# Substitutions in a nanobody against an XVIPCD domain-containing protein

The target was an XVIPCD domain-containing protein from Xanthomonas albilineans.

Target sequence: MAAERAKTGEAPPRAHSPEYLVALARIQRITAAIENGDRETLRKEGEAFTNSPRGQAIMAQARAIVQREEQERARQEAQRPPRDPREAGHPDHALNQSIRAQVERLHTRNGICPTNKTLDHLTASVALNARESGLARVDQLHFNADKSAIVAEKKSDGSDFLPRFSSTNIQQAMQTPPEQAYQRMADETQRQADVQQMIQQQMAQSRQGPSQGR

Starting nanobody, numbered sequentially along the chain: QVQLVESGGGLVQAGGSLRLSCAASGRTDNIQVMGWFRQAPGKEREFVAAIILIFGNTYYADSVKGRFTISRDNAKNTVYLQMNSLKPEDTAVYYCAASHAVTRYLQYKPVYRYWGQGTQVTVSS

Here is the predicted structure of the unmutated complex.
């Protein structure tokens, strides 16, 4: 059916025209011949359609429409922003993949072969809780003593700050859809940006006031 | 969701002492900092003290250093503010505050995500 089409100056028939209805009836006969295994009818109808200038114009227009729709769908998909950190191009993709690898290593070091479902749920909740606690990266994961929680650690960088931690309850994580955890992580990211802006504003107000420290 | 409830406020004479308490309830697992702010009538809410719950590190506003002590009881999810040598200028509503994150900006209100209803402290001359 996808025979090569020559371009012609003839316009294809309008959808409701008698010419279009005849073409539709022909297509219905071909469909029936396919279902019935009627090779002779298929050959005759195929040759007549393929050899006619009108058939070639119609098939060329149909190909162009399909190609245009495929190109438009591809363009829209390429313009879609990443849905969440699991998708490449998301700002938190690298953090997510680092945490996922660490969740997997934590389990295998403890003799556990985690399922993809377990990895997806734990990764999302660990990422959310790390973001909420202000960890820009996760250097190590630990189980707590009874393995009811995963503790994420950002080690001190040697200046004047203590190591940072966040805790993720495993049962709660397994009950939380990853999509929900990633949405809350996005909300938390925006909240933290707003907080940083408010801190800068308050610092400017303190410089305008008395010389007492804040 | 985290709820903070202050108690221990009241009226006291200058030079006296008072101990404030703040109990945290709800999802407290990732509360890492708790602190106290105060607001006198007509003034902005100002930092008083903070404590990093896991490590016990404490931070104080200059105006209260040496007179106030913040402490914690992690088993009860509670922090305390022991206020000694009270002055009339300490009169304010005292608010408990909590944060998920340890930061160098603990004196700034926006760091704290959760706030109590406040408790009145009045120091008479």
């Amino acid at each position: 059916m996808a025979a090569e089409r020559a371009k012609t100056g003839e316009a294809p028939p309008r959808a409701h025209s008698p010419e279009y209805l005849v073409a539709l009836a022909r297509i219905q006969r071909i469909t029936a011949a396919i279902e019935n295994g009627d090779r002779e009818t298929l050959r005759k109808e195929g040759e007549a359609f393929t050899n006619s200038p009108r058939g070639q114009a119609i098939m060329a227009q149909a190909r162009a429409i399909v190609q245009r729709e495929e190109q438009e769908r591809a363009r829209q998909e390429a313009q879609r922003p990443p849905r969440d950190p699991r998708e490449a191009g998301h700002p938190d993709h690298a953090l997510n993949q680092s945490i996922r690898a660490q969740v997997e290593r934590l389990h295998t070091r403890n003799g556990i072969c985690p399922t993809n479902k377990t990895l997806d749920h734990l990764t999302a909740s660990v990422a959310l809780n790390a973001r909420e606690s202000g960890l820009a990266r996760v250097d190590q994961l630990h189980f707590n003593a009874d393995k009811s929680a995963i503790v994420a650690e950002k080690k001190s960088d040697g200046s004047d700050f203590l190591p940072r931690f966040s805790s993720t309850n495993i049962q709660q994580a397994m009950q939380t859809p990853p999509e929900q955890a990633y949405q809350r992580m996005a909300d938390e990211t925006q909240r933290q940006a707003d907080v940083q802006q408010m801190i800068q504003q308050q610092m400017a107000q303190s410089r305008q006031g008395p010389s007492q420290g804040r | 969701q985290v709820q903070l409830v202050e108690s221990g406020g009241g009226l006291v004479q200058a030079g006296g002492s008072l101990r404030l308490s703040c109990a945290a309830s709800g999802r407290t697992d990732n509360i890492q900092v708790m602190g106290w702010f105060r607001q006198a009538p007509g003034k902005e809410r100002e930092f008083v003290a903070a404590i990093i719950l896991i490590f016990g590190n404490t931070y104080y506003a200059d105006s209260v250093k040496g007179r106030f002590t913040i402490s914690r009881d992690n088993a009860k999810n509670t922090v305390y503010l022991q206020m000694n040598s009270l002055k009339p200028e300490d009169t304010a509503v005292y608010y408990c505050a909590a944060s998920h994150a340890v930061t160098r900006y603990l004196q700034y209100k926006p760091v704290y995500r959760y706030w109590g209803q406040g408790t009145q402290v009045t120091v008479s001359s």

All structures were predicted, and the binding outcomes were computed from their interfaces rather than measured.

Round 1. With F55→Y in the binder's CDR2, predicted binding increased relative to the starting design. F55 had rested against target loop residues L162 and P163. Tyrosine kept those contacts and added a hydrogen bond to the P163 backbone, so its hydroxyl probably supplied the gain. This variant became the baseline.

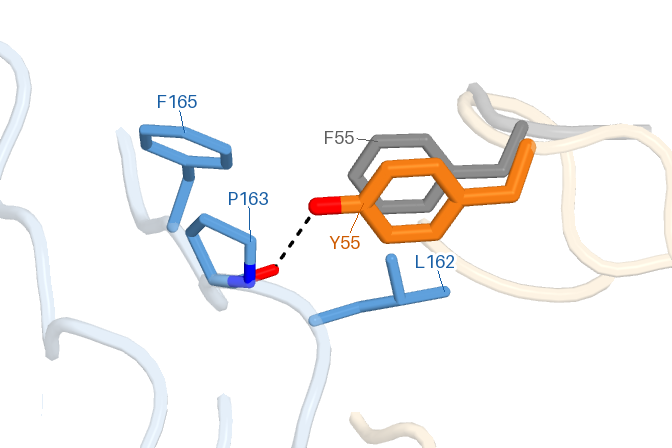
F55→Y beside target L162, P163 and F165, with the old side chain in gray, the new one in orange and target residues in blue. Only one of the repeated predictions is pictured each time, with dashes for its possible hydrogen bonds; some don't hold up in repeat predictions, and the text doesn't count them.

Round 2. When Q32→H in CDR1 and H100→N in CDR3 were introduced into the baseline, modelled binding improved. H32 retained glutamine's hydrogen bond to the backbone of target strand residue F165 and added one to S133. H100 had lain against target E132, whereas N100 only grazed E132 and S133. The added bond may have helped, but neither substitution was tested alone. Both joined Y55 in the baseline.

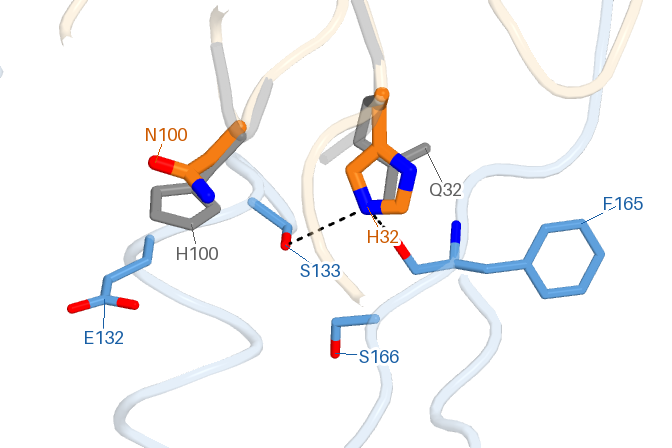
Q32→H and H100→N with target E132, S133, F165 and S166.

Round 3. Introducing R113→I into the binder's CDR3 greatly decreased its predicted affinity. R113 had formed a salt bridge with target E188 and leaned against R191 on the same helix, despite their like charges. The variant could not be placed reliably on the target. Isoleucine is short and uncharged, so loss of the salt bridge was a plausible cause. R113 was retained.

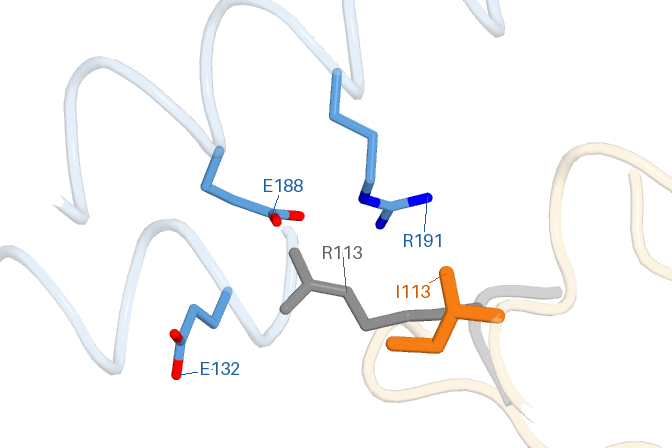
R113→I with target E132, E188 and R191.

Round 4. Y55→R in the binder's CDR2 was expected to lower affinity. Arginine still met target L162 but lost both the packing and the backbone hydrogen bond at P163. The binder also moved, and its H32 no longer bonded to target S133. A flat ring appeared to suit this nonpolar stretch of loop better than a flexible, charged chain. The baseline stood.

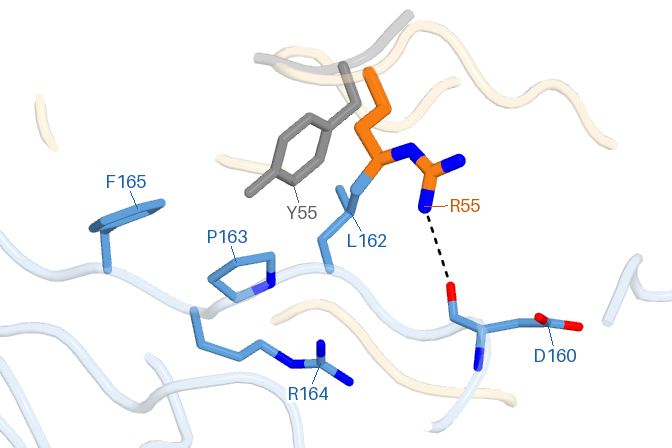
Y55→R with target D160, L162, P163, R164 and F165.

Round 5. With V111→T and R113→T in CDR3, binding was expected to fall far below the baseline. Binder V111 had made only marginal contact with target V195 and I199, while R113 had supplied the salt bridge to E188. No dependable binding geometry emerged. Round 3 suggested that losing arginine could account for the decline, although an effect of T111 could not be excluded. Neither substitution was kept.

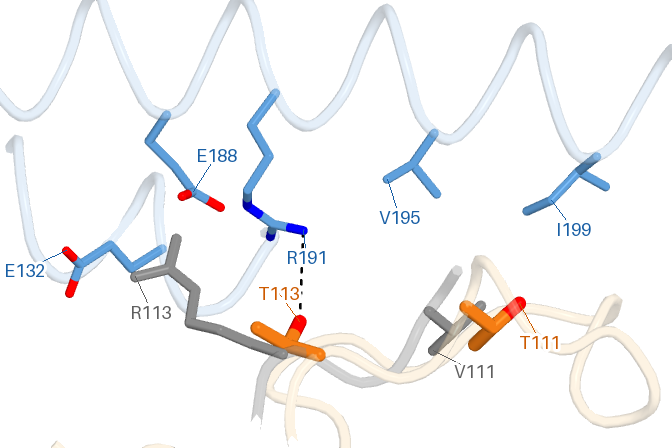
V111→T and R113→T with target E132, E188, R191, V195 and I199.

Round 6. When Y108→R was introduced into CDR3, computed binding was greatly weakened. Y108 had covered I199, Q202 and M203 on a target helix, and arginine reached only I199. Binder R27 also lost its hydrogen bond to target Q172, and binder Y105 its contact with M203. A charged chain was probably a poor replacement for a ring on this largely hydrophobic surface. Y108 stayed.

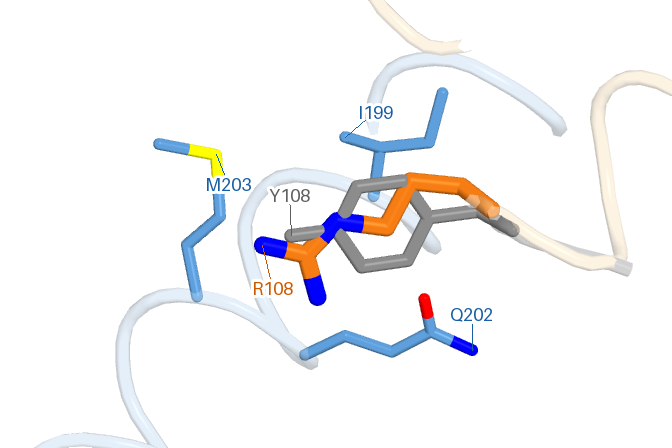
Y108→R with target I199, Q202 and M203.

Round 7. Introducing N30→F in CDR1 and R113→K in CDR3 sharply decreased modelled affinity. Binder N30 had sat against target strand residues S166 and S167, hydrogen bonding to the S167 backbone, which a phenylalanine side chain cannot do. Lysine preserved the positive charge that had paired with target E188, making F30 the likelier cause. However, the substitutions were not separated, and the variant's placement was too uncertain to reveal new contacts. Both were discarded.

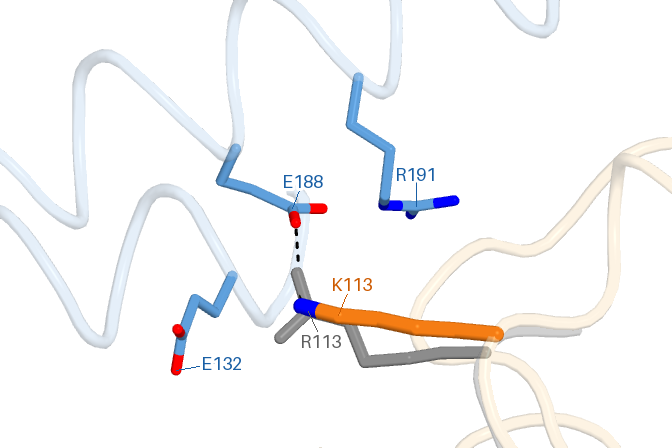
R113→K with target E132, E188 and R191.

Round 8. Y108→N in the binder's CDR3 was expected to lower affinity substantially. Asparagine remained against target I199 and formed a hydrogen bond to Q202, but gave up tyrosine's packing with Q202 and M203. The new polar bond apparently could not replace the broad surface of the ring. The baseline was unchanged.

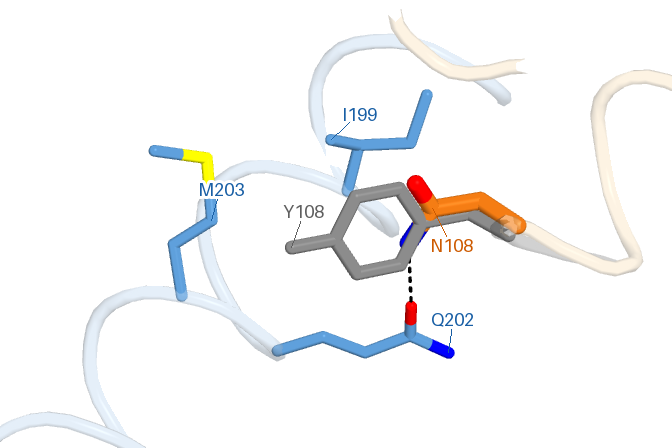
Y108→N with target I199, Q202 and M203.

Round 9. With Y108→W and V111→F in CDR3, predicted binding decreased steeply relative to the baseline. W108 met target I199, Q202 and M203, as tyrosine had. F111 only brushed target V195, where valine had brushed I199 too, and binder P110 gained contact with I199. These contacts did not explain the loss, and neither substitution could be singled out. The pair was dropped.

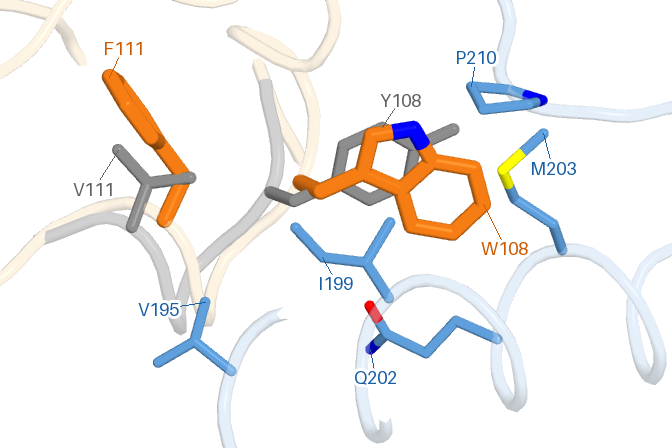
Y108→W and V111→F with target V195, I199, Q202, M203 and P210.

Round 10. When Y55→F in CDR2 and Y105→R in CDR3 were introduced, modelled binding was severely weakened. The first removed the hydroxyl that had helped beside target P163 in round 1. The second put a charge where a ring had lain against hydrophobic target residues I199 and M203. Both could have contributed, but the binder's position was too uncertain to show how. Neither was carried forward.

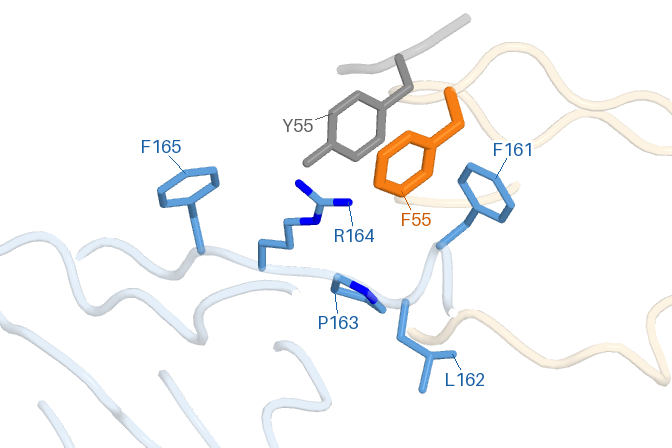
Y55→F with target F161, L162, P163, R164 and F165.

Round 11. Introducing I54→F into the binder's CDR2 left its predicted affinity about the same. Isoleucine and phenylalanine each rested against target F165, suggesting that either hydrophobic side chain sufficed and that a ring offered no clear advantage. The baseline kept I54.

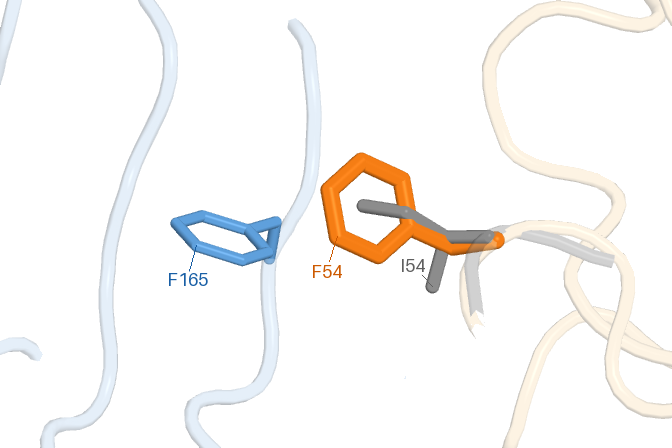
I54→F with target F165.

Round 12. N30→L in CDR1 together with Y105→V in CDR3 was expected to lower affinity greatly. L30 lay against target E132, abandoning asparagine's contacts with S166 and S167, while the smaller V105 kept target M203 but lost I199. The binder settled differently, bringing its H32, I52 and Y55 against target P163, F161 and D160, respectively. Hydrogen bonds from binder R27 to Q172, and from H32 to S133 and F165, disappeared. The new packing apparently did not offset these losses, though the cause could have been either substitution. Both were set aside.

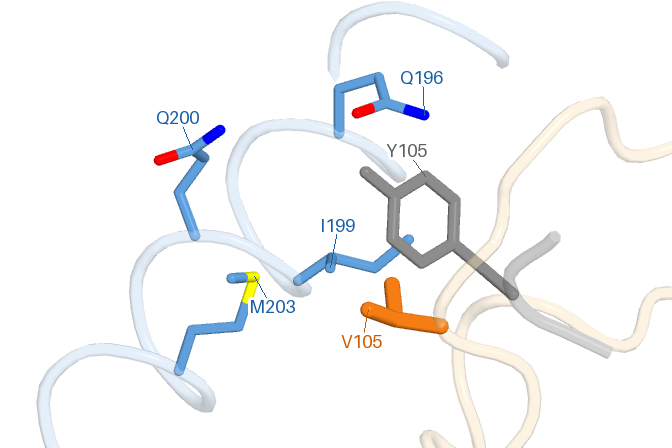
Y105→V with target Q196, I199, Q200 and M203.

Round 13. With V102→I and P110→A in CDR3, binding was expected to stay roughly level with the baseline. I102 kept valine's contact with target R164 and added a hydrogen bond to it through its own backbone. A110 kept proline's contact with target M198 but lost V195, and binder R27 lost its bond to target Q172. The changes may have been minor or may have cancelled. The baseline remained in place.

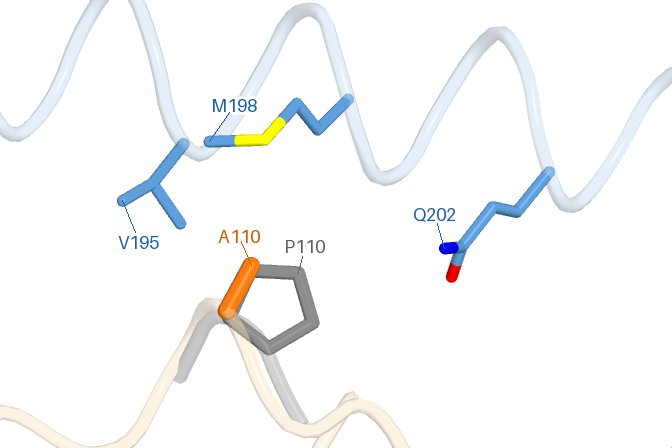
P110→A with target V195, M198 and Q202.

Round 14. When R27→E in CDR1 and R113→K in CDR3 were introduced, computed binding was left essentially unchanged. E27 lost arginine's hydrogen bond to target Q172 and scarcely reached that residue. K113 kept the salt bridge to target E188, added one to E132 and still lay against R191. Lysine therefore seemed an adequate replacement, which supported suspicion of F30 in round 7, although a gain here could have masked a loss at position 27. Neither substitution was adopted.

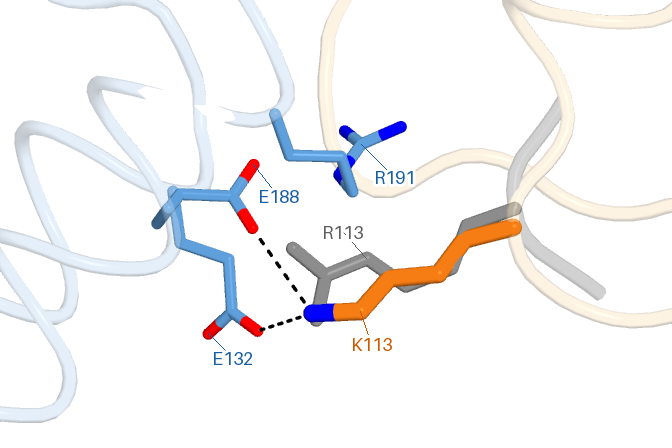
R113→K with target E132, E188 and R191.

Round 15. Introducing R113→F into the binder's CDR3 greatly decreased its modelled affinity. Phenylalanine offered bulk but no charge to pair with target E188, and the prediction gave no trustworthy arrangement of the complex. As with isoleucine and threonine, the missing positive charge was the likely cause. R113 was retained.

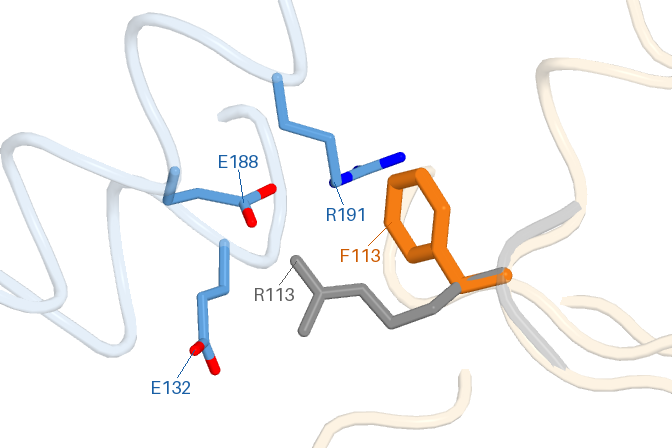
R113→F, with the variant laid onto the baseline's pose, beside target E132, E188 and R191.

The best design overall came from round 2 and carried Q32→H, F55→Y and H100→N. It was predicted to bind far better than the starting nanobody, and its interface was modelled with confidence.

Final nanobody: QVQLVESGGGLVQAGGSLRLSCAASGRTDNIHVMGWFRQAPGKEREFVAAIILIYGNTYYADSVKGRFTISRDNAKNTVYLQMNSLKPEDTAVYYCAASNAVTRYLQYKPVYRYWGQGTQVTVSS

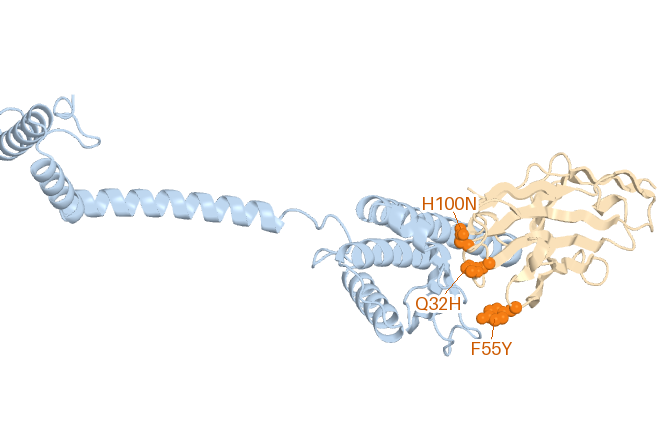
The final complex, with the target in pale blue, the binder in pale orange and the substituted side chains H32, Y55 and N100 as orange spheres.

Along the target's strand and adjoining loop, the predictions favored side chains that hydrogen bond to the backbone: binder N30 with S167, H32 with F165, and Y55 with P163. H32 also bonded to target S133, while position 55 did best with a ring bearing a hydroxyl. Against the helical surface around target I199 and M203, they favored tyrosines at binder positions 105 and 108, with the more direct evidence at 108. Opposite target E188, they favored a long, positive side chain at binder position 113, either arginine or probably lysine.

Binder position 54 accepted either hydrophobic residue tried, and positions 27, 102 and 110 tolerated the paired substitutions tested. The predictions argued against an uncharged residue at 113, arginine at 55 or 108, and a small polar residue at 108. Less certainly, because they appeared only in pairs, they also argued against hydrophobic replacements for N30, arginine or valine at 105, and W108 combined with F111.